Interviewer: The target is a putative nucleic acid-binding protein from Longimicrobium, possibly a single domain of it: MRQRYVIDTNVLIRHPADAVPGHVLLSAVVVQEITAGAADDAEARRWGVTLREYESLNQLLTPDSDDWYETGKILNALLRGKRSWRAGHTAAISREEQQRLLRDVLIARSARRVNAVVVTYNAGDFGKIRRFCDVRIIAPAELF

The starting minibinder is: MSEEEQVASQKSQDALLKALFQLFWQQFWLERKGPTSSKDKKRLAELQEKIKATRAKLAEMRKQ

Backbone model:
């Protein structure tokens, strides 16, 4: 059985691309993140070409409607837990943290659906998600 | 097609997909650096040609 991997954006940005062992799927969520940070339209368009090519090869992971719905439930559970007792005020995660959590849950859900392993430097972020989605997580050093 | 032929074909496709992803990743890094020197522009052109060649091999395998 061939193990499949999903490479998180933080790995693509930080890890040298000398060798990629195994079978890698491209996440549409990762493409969205990279495209949003593109330096110019030409870079963004090149990622659009890459996305369509992976889609045509059935190697693109795109969250389905169930993934989007379940992501909302997971976020609700995590935010509700943060609004407990303390000091008469609600402990809200920052907007930036909420955005990262949204993307991470979508990645985790889609990876779990196809039994792919998520490769990331941010095991802590995915640790919060694993209470709700039993996705496998490894560090880049375990793959590269 | 026999199971042996199916396994061999899948291994070849997997190798080409791995190579394609690695070339995309290298292109991404070069684009983020900014390919301003003539050496960088030449490297980018080489990556683009290798990507094109790899895509062609994948397309040929899908016809078989």

Designer: Everything said here about structures and binding comes from computational prediction, not measurement.

Interviewer: The first candidate has Leu17→Val + Phe24→Thr + Glu31→Trp, in the binder's first helix. How is the favourability of binding affected?

Designer: The starting design has no dependable pose, so the original residues have no assignable contacts. Predicted favourability goes down. The candidate's placement is also uncertain, and no single substitution can be blamed.

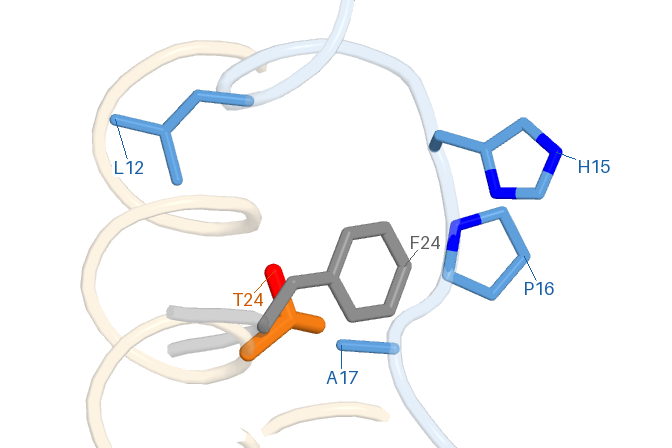
Phe24→Thr near target Leu12, His15 and Pro16, with the old binder overlaid on the new pose, the old side chain gray, the new one orange and target residues blue. Dashes in these pictures mark polar contacts in a single prediction; a bond that most other predictions lack is treated as absent in the text.

Interviewer: What's the effect of Phe21→Met, in that same helix?

Designer: Negative, by prediction. A flexible chain replaces an aromatic ring, but without a reliable pose, contacts can't explain the loss.

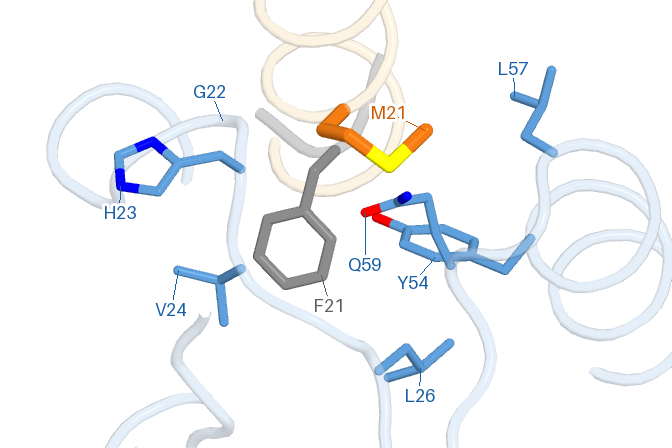
Phe21→Met with target Val24, Leu26 and Tyr54.

Interviewer: Could Lys18→Leu + Gln22→Lys + Phe24→Thr give the binder a tighter hold?

Designer: No, the modelled hold stays similar. This moves a positive charge along the first helix and removes a ring, and the binder's position remains unresolved.

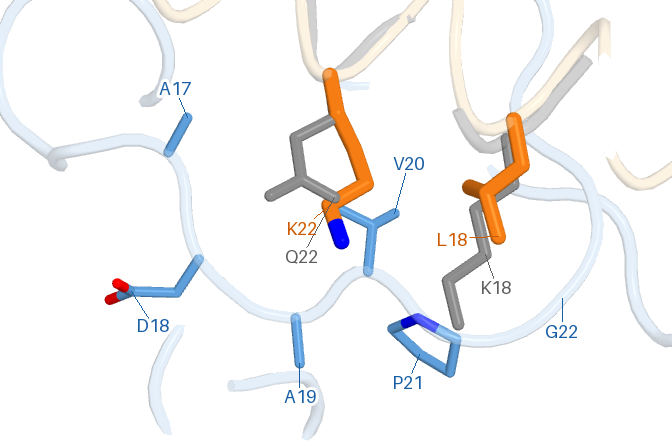
Gln22→Lys and Lys18→Leu with target Asp18, Ala19 and Val20.

Interviewer: How does Arg62→Gln, near the end of the second helix, affect favourability?

Designer: It is essentially unaffected in the prediction. Removing that charge leaves the pose in doubt.

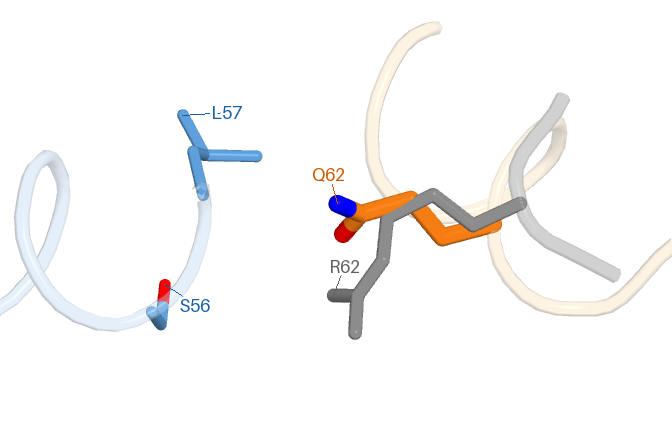
Arg62→Gln with target Ser56 and Leu57.

Interviewer: Back in the first helix, what's the effect of Leu20→Met?

Designer: Neutral, as computed. Both are hydrophobic and similar in size, and neither has contacts that can be trusted.

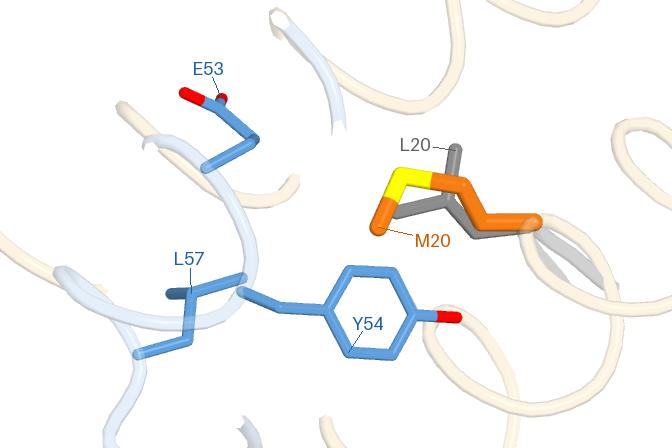
Leu20→Met with target Glu53, Tyr54 and Leu57.

Interviewer: Could Trp25→Met tighten the hold?

Designer: No, a looser hold is predicted. Giving up a broad ring and its hydrogen-bond donor may matter, though there is no firm pose to check that against.

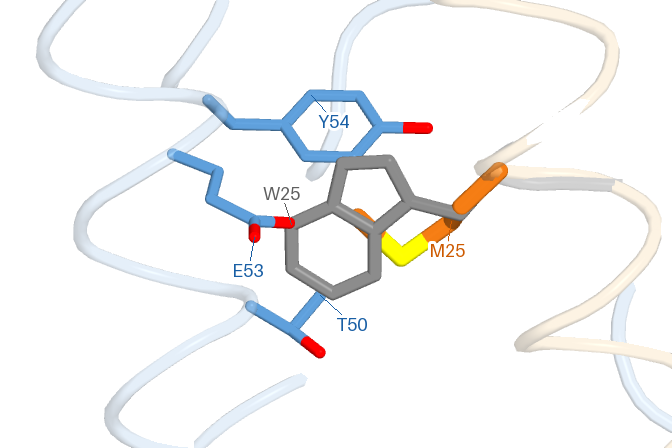
Trp25→Met near target Thr50, Glu53 and Tyr54, with the old binder overlaid on the new pose.

Interviewer: What happens to favourability with Gln10→Leu, early in the first helix?

Designer: It is computed to go down. A polar side chain becomes greasy, but no dependable contact accounts for the result.

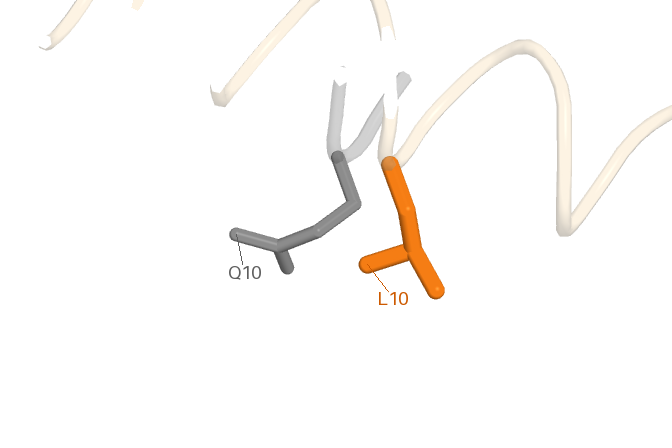
Gln10→Leu, with no target residue near enough to draw.

Interviewer: And the effect of Phe24→Met + Gln27→Pro + Glu31→Leu?

Designer: Negative, in the model, and the pose stays uncertain. Proline tends to disrupt a helix, which is a plausible cause, but its effect can't be separated from the others.

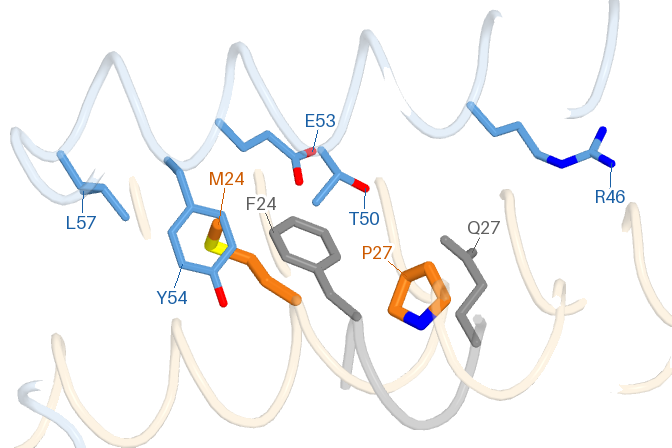
Phe24→Met and Gln27→Pro with target Arg46, Thr50 and Tyr54.

Interviewer: Could Ile51→Ser, in the second helix, give a tighter hold?

Designer: Ile51 has no assignable partner either. Yes, a far tighter hold is predicted, and this becomes the working design. The binder now adopts a defined pose, yet Ser51 only grazes the target's Glu53, too little to explain the gain. Perhaps the bulky isoleucine obstructs this arrangement, or a small polar group sits better beside a carboxylate.

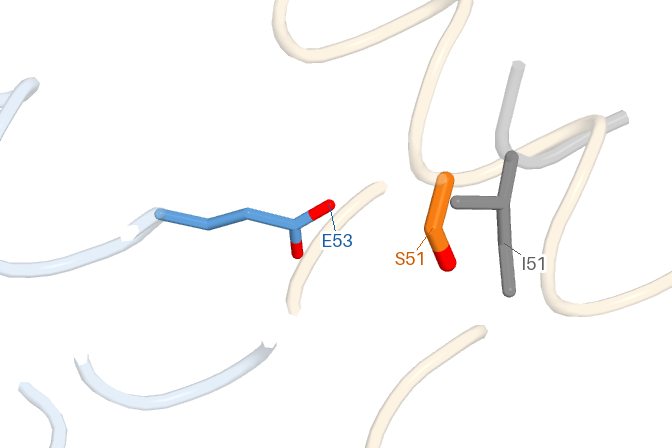
Ile51→Ser with target Glu53.

Interviewer: With Ser51 in place, what do Phe21→Met + Arg55→Val + Arg62→Gln replace, and how is favourability affected?

Designer: Phe21 rests against the target's Ile7, Val20, Val24, Leu26 and Tyr54, with a backbone hydrogen bond to that tyrosine. Arg55 lies against target Glu53 and Leu57, forming a salt bridge with the glutamate. Arg62 touches Leu57 and hydrogen-bonds to its backbone.

Predicted favourability goes up, and all three substitutions enter the working design. Met21 gives up Ile7 and Leu26 but keeps the rest, Val55 keeps the packing without the salt bridge, and Gln62 does what the arginine did. The binder's Trp25 and Trp29 gain hydrogen bonds to the backbone of target His15. Trp25 loses its packing on His15 and its bond to target Leu12, and binder Gln22 eases off target Val20.

The helix may be seated better, but no one substitution earns the credit. Phe21→Met alone was unfavourable in the starting design, so context seems to matter.

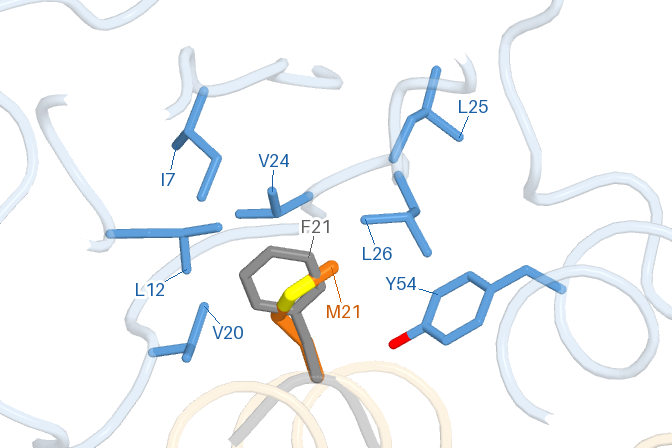
Phe21→Met with target Ile7, Val20, Val24, Leu26 and Tyr54.

Interviewer: Binder Lys18 just brushes the target's loop at Val20, Pro21 and Gly22. What's the effect of Lys18→Gln?

Designer: Neutral, by prediction, so Lys18 stays. Glutamine leans on Val20 and hydrogen-bonds to its backbone, but that bond may merely replace one with water.

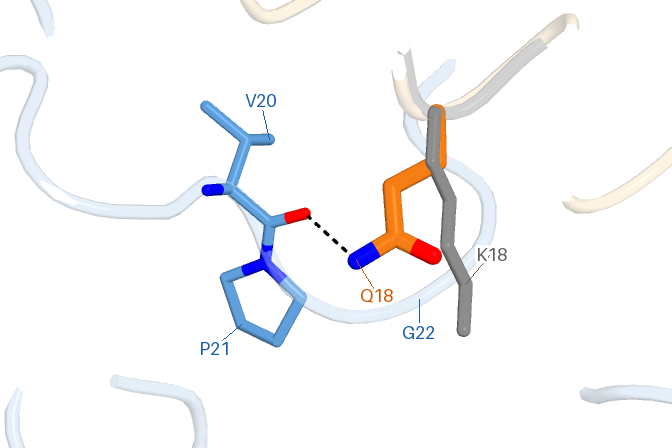
Lys18→Gln with target Val20, Pro21 and Gly22.

Interviewer: Binder Asp14 sits against the target's Arg2 in a salt bridge. Could Asp14→Glu tighten the hold?

Designer: No, the expected hold is similar, and Asp14 stays. Glutamate keeps the bridge but loses the packing. Elsewhere, binder Gln22 settles against target Ala19 and Val20, while Trp29 loses its bond to His15. Either acid seems able to pair with the arginine.

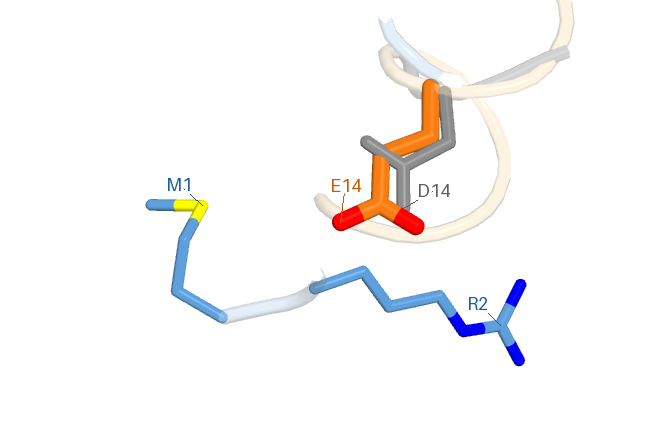
Asp14→Glu with target Met1 and Arg2.

Interviewer: Lys50, in the second helix, has no lasting contact with the target. How does Lys50→Glu affect favourability?

Designer: The computed value is about unchanged, and the substitution isn't kept. Glu50 finds no partner either, although binder Gln22 moves against target Val20. The charge reversal is probably tolerated because it lies outside the interface.

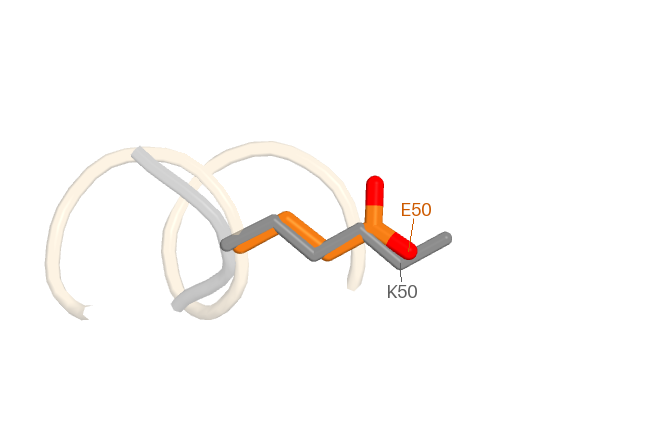
Lys50→Glu, with no target residue close enough to show.

Interviewer: Gln22 itself only skims the target's Asp18, Ala19 and Val20. What's the effect of Gln22→Ser?

Designer: Neutral in the prediction, so Gln22 remains. Serine skims the same residues, while binder Trp29 trades its His15 bond for contact with target Ile13. This rim position appears to contribute little.

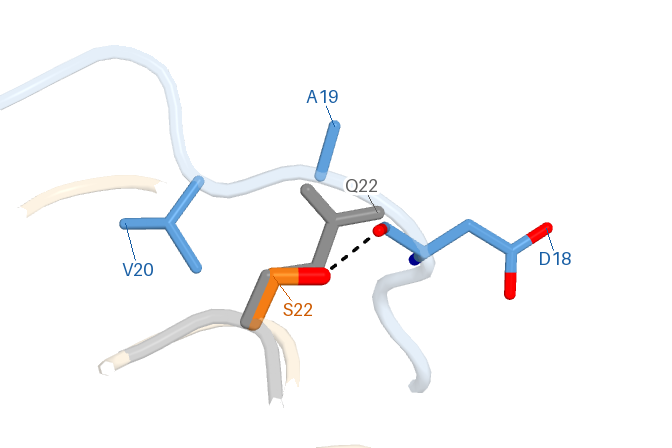
Gln22→Ser with target Asp18, Ala19 and Val20.

Interviewer: Binder Leu20 lies against the target's Tyr54. Could Leu20→Ala give a tighter hold?

Designer: No, the predicted hold is far looser, and Leu20 stays. Ala20 has a backbone hydrogen bond to Tyr54 but no longer packs against it. Binder Ser51 gains a bond to target Glu53, but Asp14 loses its packing on target Arg2, and Gln62 lets go of target Leu57. Leucine's bulk probably braces the binder on the tyrosine. Methionine's earlier neutrality fits that, though it is weak evidence without a firm pose.

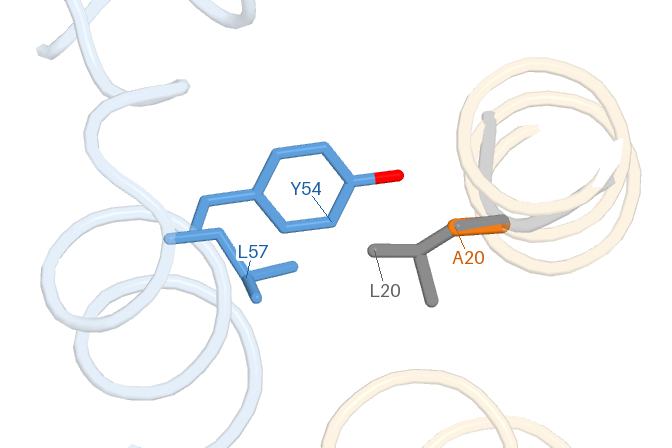
Leu20→Ala with target Tyr54 and Leu57.

Interviewer: What do Trp29→Phe + Val55→Arg + Gln62→Lys replace, and how is favourability affected?

Designer: Trp29 rests on the target's His15 and Pro16 and hydrogen-bonds to the backbone at Leu12 and His15. Val55 contacts target Glu53 and Leu57, while Gln62 touches Leu57 and bonds to its backbone.

Predicted favourability falls sharply, so none is kept. The candidate has no reliable pose. Phenylalanine lacks tryptophan's ring NH, which makes it a suspect, especially as Arg55 was compatible with a defined pose earlier. Still, these substitutions aren't tested separately.

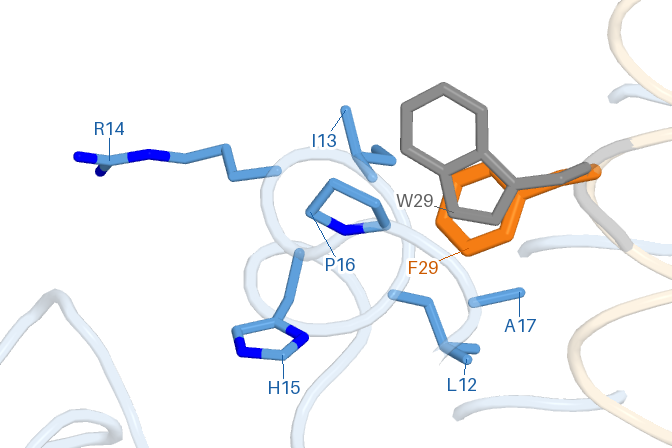
Trp29→Phe near target Leu12, His15 and Pro16, with the variant overlaid on the earlier design's pose.

Interviewer: Which design comes out best overall?

Designer: The one carrying Phe21→Met + Ile51→Ser + Arg55→Val + Arg62→Gln, predicted to bind far better than the start, with a confidently modelled interface: MSEEEQVASQKSQDALLKALMQLFWQQFWLERKGPTSSKDKKRLAELQEKSKATVAKLAEMQKQ

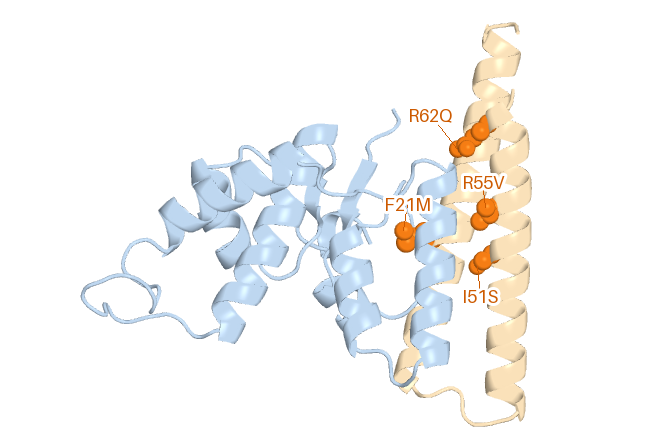
The whole final complex, with the target pale blue, the binder pale orange and side chains that differ from the start as orange spheres.

Interviewer: What does this target want from a binder?

Designer: The predictions favour large hydrophobic side chains along the first helix. Leu20 and Met21 meet the target's Tyr54. Phe24 and Phe28 cover target Leu12, Ile34 and Trp47, and Trp25 reaches target Ile7, Val11, Val20 and Phe144. Both Trp25 and Trp29 also hydrogen-bond to the target's backbone around His15. The case for bulk is clearest at position 20, while the aromatic roles rest mainly on modelled contacts.

At the edges, binder Asp14 pairs with target Arg2, where glutamate also serves. Binder Glu31 pairs with target Arg46, despite the like charge of target Glu43 nearby. On the second helix, the predictions favour a small polar serine at 51, with Val55, Leu58 and Gln62 gathered around target Leu57. Binder positions 18, 22 and 50 tolerate the changes tried without gaining from them.

They argue against shrinking Leu20 or restoring isoleucine at 51 and, less firmly, against replacing either interface tryptophan or putting proline in the first helix.